Variants of a minibinder against a CheX-like protein

The target is a chemotaxis phosphatase CheX-like domain-containing protein from Burkholderiales.

Target sequence: MKIFSDAAMAFFSQTTGHKAAVRTAYLLEGAETVVWNDFQGRIELGGHYRGSVTFSAPRGLLTHLLLTMGESSYTDASHRDVVGEITNQMSGYARRHFGEAMDISPPRVITQGEGVAPPGFAAAPFVIPMLWDRYEAHLVVRMGKAGSA

Starting minibinder, 75 residues: RRSLNISLPVAFLIRGERIPFSVNASIEDDEDADEDDEMTIAAATLAVIVMARASGIISERRARRLLSKVRRLFQ

The predicted pose of the binder on its target:
Amino acid sequence: MKIFSDAAMAFFSQTTGHKAAVRTAYLLEGAETVVWNDFQGRIELGGHYRGSVTFSAPRGLLTHLLLTMGESSYTDASHRDVVGEITNQMSGYARRHFGEAMDISPPRVITQGEGVAPPGFAAAPFVIPMLWDRYEAHLVVRMGKAGSA
Amino acid sequence: RRSLNISLPVAFLIRGERIPFSVNASIEDDEDADEDDEMTIAAATLAVIVMARASGIISERRARRLLSKVRRLFQ
């Protein structure tokens, strides 16, 4: 079945040269900091290069997801579990495709206020909006050469 | 100059349900970009490709081709 593949190709073709991406990815510069959402899931990338990939989601998104699934508990633990499930999938994909080229950390769930760029590299973060329903999550990527800077 | 426009549904399996997210990104290979920015952009492109393959949006063959191009930037 290739319906999704065909839809993706059509979607990709339509966005080229017409509507500039309404919520385009962007690179933060200088002293700018990432505005982290309430919950984050992060994997660290190591080896010849170092970096991180972080999924960042607002509480409202996670509550709405749990509600649509028929859950009745919206605790921080429930929210962290959802983010953990997403981050596990990210980690599994990364290990499957890049495990020999890069060291992939176990996934880590972070509550807002802890989400600081990993030490050891200075690359500016690249932010990719991810949309679900009325909510916006972010994929935040950093990559740089290995070492303390 | 070259550009890569990514406009894909990306799905995660959460509590047994496939939850689709929409990703709309324009990534340009602008000659004004420095090498550190290019590395970060390549890593971001990689992450989106991996997630698109996991959601079934692109074929395994296409994903491997794209991943091979991006992987060369990390070697």
């Amino acid at each position: 079945m290739k319906i999704f593949s065909d839809a993706a190709m059509a979607f990709f073709s339509q966005t080229t040269g017409h509507k500039a991406a309404v919520r385009t990815a962007y690179l933060l510069e200088g002293a700018e900091t990432v505005v982290w959402n309430d919950f984050q899931g992060r994997i660290e990338l190591g080896g010849h290069y170092r970096g991180s990939v972080t999924f960042s989601a607002p509480r409202g998104l996670l509550t709405h997801l749990l509600l649509t699934m028929g859950e009745s508990s919206y605790t921080d633990a429930s929210h962290r579990d959802v983010v953990g499930e997403i981050t596990n999938q990210m980690s599994g994909y990364a290990r499957r495709h890049f495990g020999e080229a890069m060291d992939i950390s176990p996934p880590r769930v972070i509550t807002q206020g802890e989400g600081v760029a990993p030490p050891g590299f200075a690359a500016a973060p690249f932010v990719i909006p991810m949309l679900w329903d009325r909510y916006e999550a972010h994929l935040v990527v950093r990559m740089g050469k290995a070492g303390s800077a | 100059r070259r550009s890569l426009n990514i406009s894909l549904p990306v799905a995660f399996l959460i509590r047994g349900e496939r939850i689709p997210f929409s990703v709309n990104a324009s990534i340009e290979d602008d000659e004004d970009a420095d090498e550190d920015d290019e590395m970060t952009i390549a890593a971001a492109t990689l992450a989106v490709i991996v997630m698109a393959r996991a959601s079934g949006i692109i074929s395994e063959r296409r994903a491997r081709r794209l991943l091979s191009k991006v992987r060369r930037l990390f070697q």

Nothing here has been tested at the bench; every structure and every effect on binding is a computed prediction.

With L13P in place, the binder is predicted to underperform the starting design, which remains the reference. Leu13, in the binder's first strand, makes a backbone hydrogen bond to target Gln89. The mutant cannot be placed reliably on the target, plausibly because proline lacks an amide hydrogen and distorts strands.

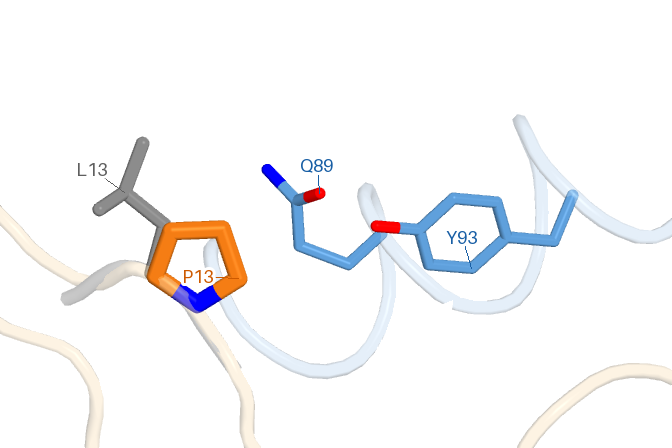
L13P near target Gln89 and Tyr93, with the old side chain gray, the new one orange and target residues blue. Dashes in these pictures mark polar contacts in a single prediction; only those that persist from model to model count as bonds in the text.

Modelled binding after T40F and A43L is reduced. In the binder's helix, Thr40 sits against target Phe126, Val141 and Arg142 and hydrogen-bonds to the backbone of target Met143, a residue that binder Ala43 also touches. No dependable complex emerges. Larger side chains may crowd this face, though neither mutation can be blamed alone.

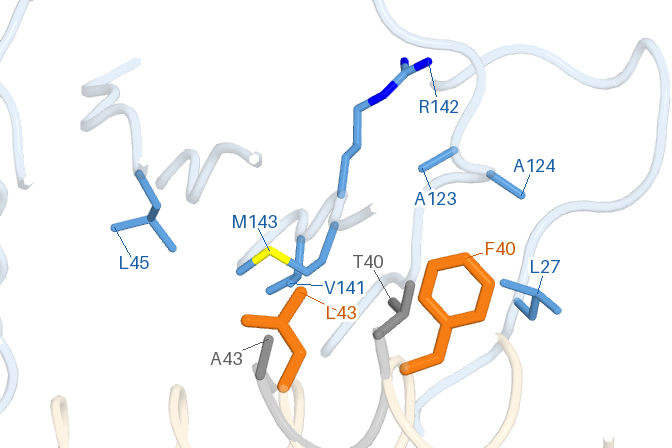
T40F and A43L beside target Val141, Arg142 and Met143.

With F12Y and F21N in place, predicted binding is weaker than for the reference. Binder Phe12 contacts target Ile86, Gln89 and Met130, while binder Phe21, on the second strand, nestles among target Phe55, Leu61, Met130, Leu131 and Trp132. The mutant's placement is uncertain. Both mutations bring polar groups to largely hydrophobic sites, where burial is probably costly.

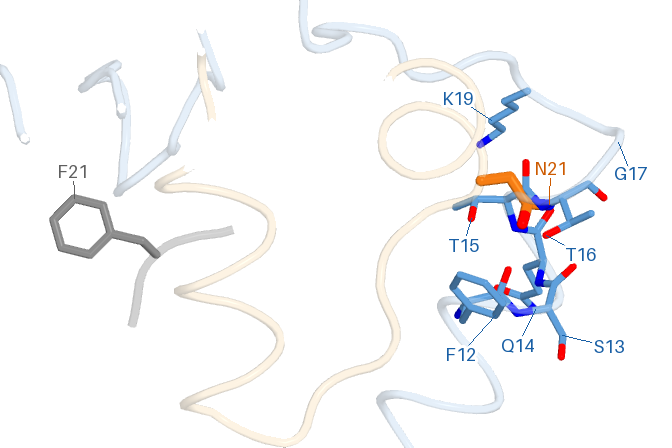
F21N overlaid on the reference pose, near target Phe12, Thr15 and Lys19.

S22F is expected to improve binding, and this mutant becomes the reference. Binder position 22, in the second strand, keeps its backbone pairing with target Leu131 as the pose shifts. The ring makes no steady new contact at this stage, so the contacts leave the gain unexplained.

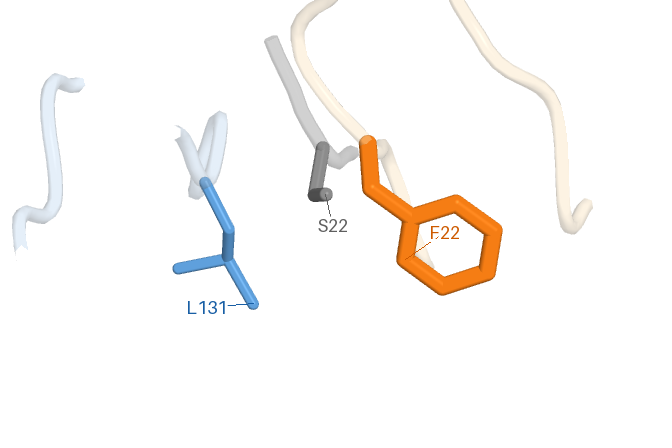
S22F beside target Leu131, with the old binder overlaid on the new pose.

With M39F in place, the binder roughly matches the reference in the prediction, and the mutation is not kept. Either side chain at this helix position lies against target Tyr49 and Met143, suggesting that both hydrophobic shapes suit the site. The binder shifts, bringing its Phe22 against target Ala20.

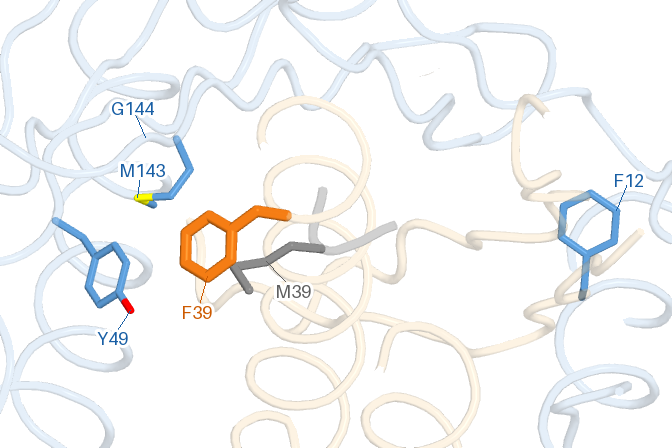
M39F beside target Tyr49, Met143 and Gly144.

Computed binding after E38L is essentially unchanged, so the binder retains Glu38. Although the pose moves, neither glutamate nor leucine at this helix position touches the target consistently, which probably leaves the added hydrophobic surface with nothing to cover.

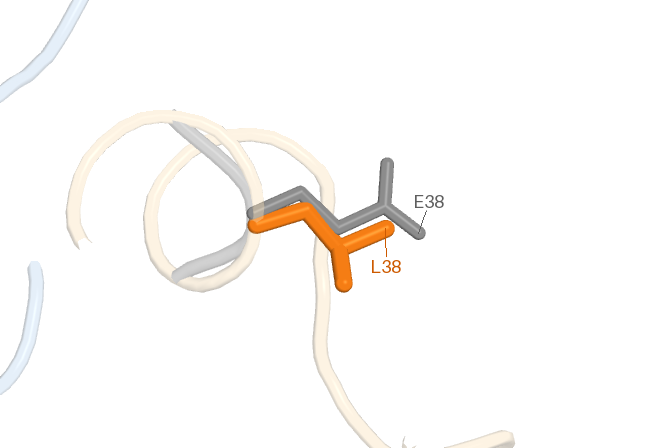
E38L, with no target residue close enough to draw.

With V23I in place, modelled binding is weaker than for the reference. Val23, in the binder's second strand, touches target Met130, and isoleucine reaches target Ile128 as well. However, the binder shifts and its Val10 loses target Met130. The extra bulk may gain a local contact at the other strand's expense.

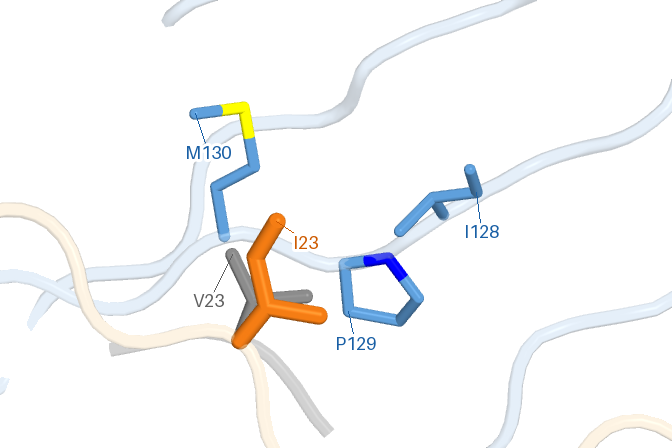
V23I beside target Ile128, Pro129 and Met130.

I57T is expected to improve binding greatly, and it is carried forward. Ile57, in a binder loop, has no lasting contact with the target. With threonine, the pose changes and the residue forms a backbone hydrogen bond with target Ser5. The smaller, polar side chain may let the loop settle there, though this bond may not explain so large a gain.

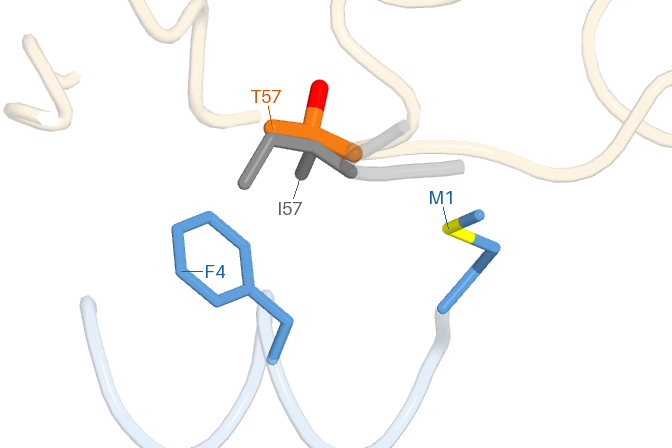
I57T near target Met1 and Phe4.

With I14A and T40F in place, the binder is predicted to fall far below the reference. Its first-strand Ile14 covers target Met69, Val82 and Ile86, whereas alanine meets only target Glu85. Binder Phe40 touches target Met143 but loses threonine's hydrogen bond and other contacts. In the shifted pose, binder Val10, Ala43 and Ala44 also lose contacts, despite gains by its Arg15 and Met51. An emptied hydrophobic site and a crowded helix could both contribute.

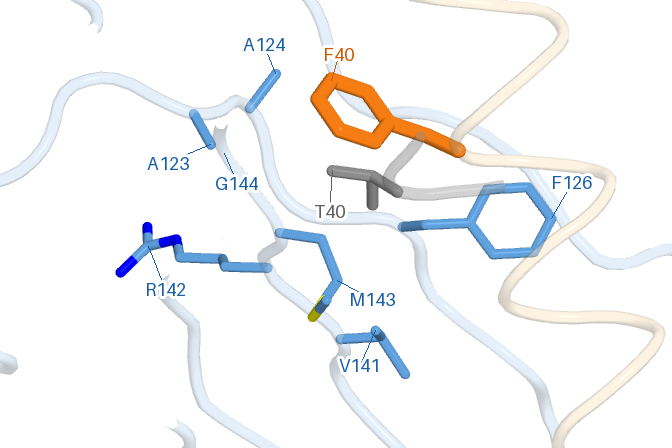
T40F near target Phe126, Val141, Arg142 and Met143.

Predicted binding after A25I is improved, giving a new reference. Alanine at this second-strand position only grazes the target's own Ala25, while isoleucine rests against both that residue and target Ile128. Binder Asn24 gains a hydrogen bond to target Thr24 and backbone pairing with target Ala25. A better-seated strand seems to outweigh binder Ala44 and Val48 losing touch with target Ile128.

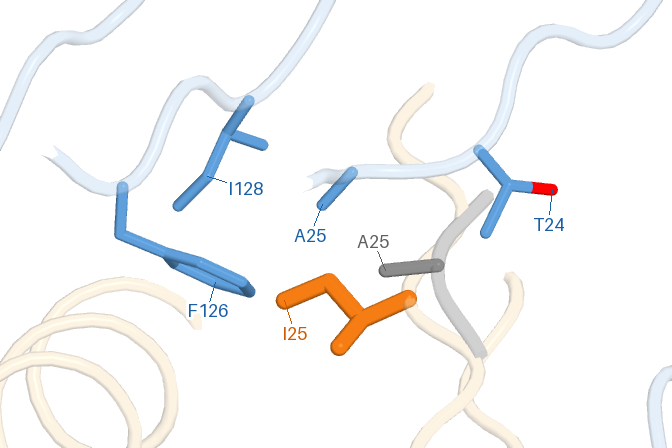
A25I beside target Thr24, Ala25, Phe126 and Ile128.

With R18P and I41K in place, computed binding is stronger than for the reference, and both are kept. Binder position 18, in the second strand, has no steady partner before or after. In the helix, Ile41 touches target Leu27 and Phe126, and lysine retains only the latter. Binder Arg15 gains packing against target Glu71, and binder Asn24 moves its hydrogen bond from target Thr24 to the backbone of target Val22, while binder Phe12 and Ile25 lose some contact. These exchanges do not clearly explain the gain or single out either mutation.

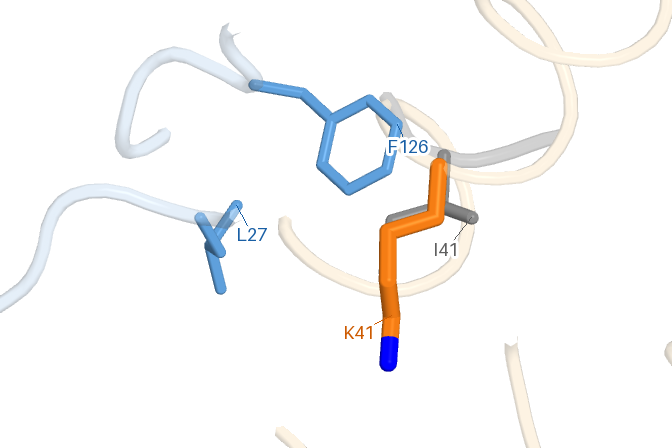
I41K beside target Leu27 and Phe126.

L13N is expected to leave binding about as it is, and the binder keeps Leu13. Asparagine preserves the backbone hydrogen bond to target Gln89, while contacts rearrange around binder Asn24 and Ile25. Taken with L13P, this suggests that the backbone matters more here than the side chain.

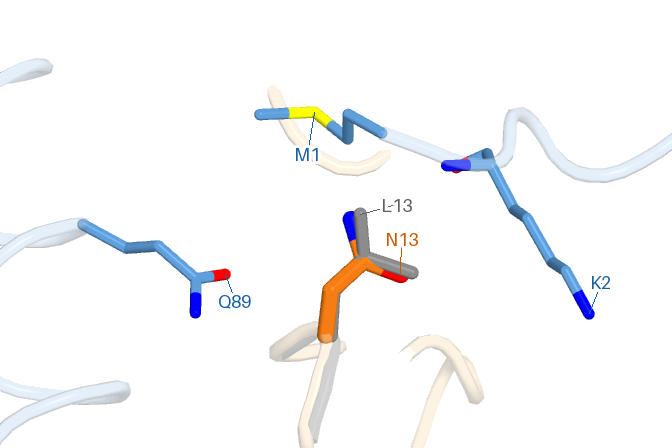
L13N near target Met1, Lys2 and Gln89.

With F12D in place, the binder is predicted to trail the reference by a wide margin. Its Phe12 lies against target Ile86, Gln89 and Met90, and with aspartate no trustworthy bound arrangement is found. Removing the ring and placing a charge on this mostly nonpolar patch is the likely cause.

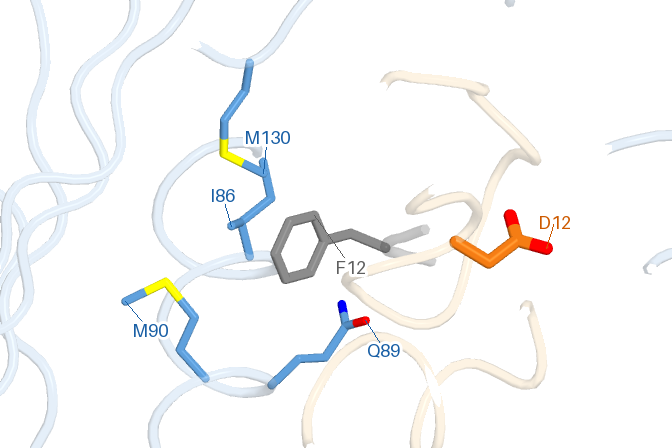
F12D overlaid on the reference pose, among target Ile86, Gln89, Met90 and Met130.

Modelled binding after S7H and F12I is reduced. Binder position 7, in the first strand, makes no regular contact in either form. Binder Ile12 holds target Ile86 but not Gln89 or Met90, and binder Val10, Arg15 and Phe21 also shed contacts. Isoleucine may underfill the ring's site, although an effect of S7H cannot be excluded.

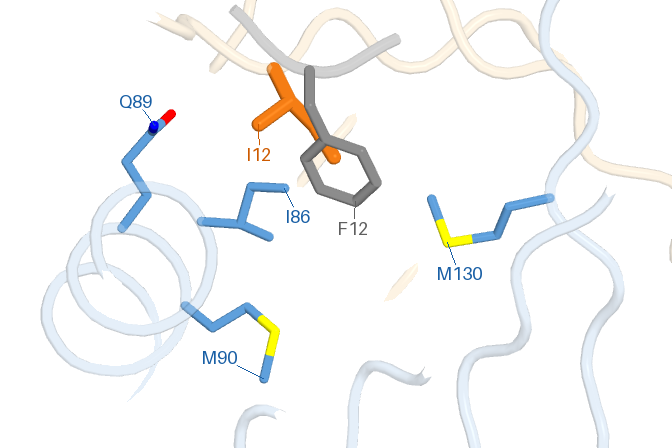
F12I among target Ile86, Gln89, Met90 and Met130.

With F22S and N24S in place, predicted binding is weaker than for the reference. The serines preserve the second strand's backbone pairing with target Leu131 and Ala25. Lost are binder Phe22's contact with target Lys19 and binder Asn24's contacts with target Val22 and Thr24, including the hydrogen bond to the Val22 backbone. The result agrees with the earlier S22F gain, but the share due to N24S is unknown.

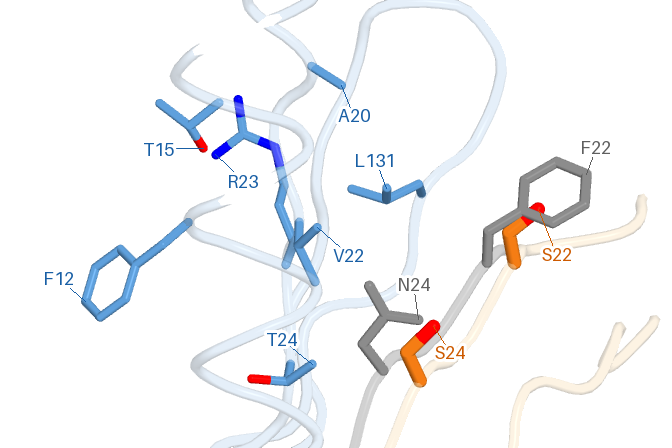
F22S and N24S near target Val22, Thr24 and Leu131.

F21S and A43E together are expected to weaken binding greatly, so the reference stands. In the binder's second strand, Phe21 sits among target Phe55, Leu61, Met130 and Trp132, and in its helix Ala43 rests on target Met143. The mutant has no reliable position on the target. Serine probably leaves the ring's hydrophobic site unfilled, and glutamate may force bulk and charge against the methionine, but the two effects cannot be separated.

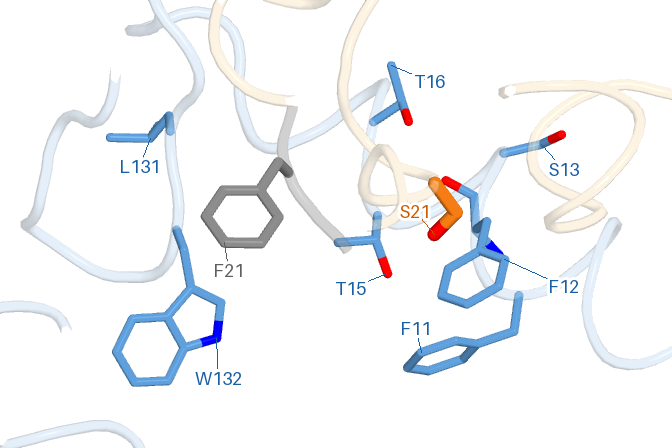
F21S overlaid on the reference pose, near target Phe12, Leu131 and Trp132.

The best design overall carries R18P, S22F, A25I, I41K and I57T. It is predicted to bind far better than the start, and its interface is modelled with confidence.

Final sequence: RRSLNISLPVAFLIRGEPIPFFVNISIEDDEDADEDDEMTKAAATLAVIVMARASGTISERRARRLLSKVRRLFQ

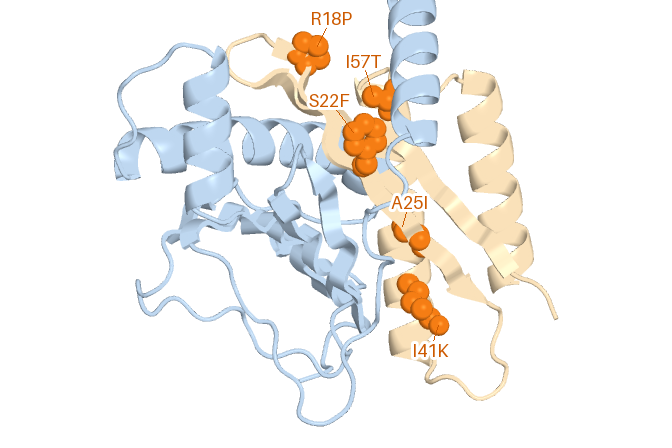
The final complex, with the target pale blue, the binder pale orange and side chains that differ from the start as orange spheres.

The predictions favor a binder whose strands cover the target's hydrophobic surface. Binder Phe12 faces target Ile86 and Met90, binder Ile14 faces target Met69 and Val82, and binder Phe21 faces target Phe55, Leu61 and Trp132. The case for a large nonpolar side chain is clearest at position 12, since the other two change only in paired mutations. Between the strands, binder Arg15 forms salt bridges with target Glu71, Asp81 and Glu85, though it is never varied.

Along the binder's second strand, the predictions favor backbone pairing with the target, supported by phenylalanine at 22, valine at 23, isoleucine at 25 and possibly asparagine at 24. The helix appears best suited by compact residues at 40 and 43, with methionine or phenylalanine at 39. Threonine is strongly preferred to isoleucine at loop position 57, and Pro18 and Lys41 are supported only as a pair.

On the binder, the predictions argue against proline at 13, aspartate at 12 and isoleucine at 23. With less certainty, they also argue against shrinking position 14, making 21 polar, or adding bulk or charge where 40 and 43 meet the target.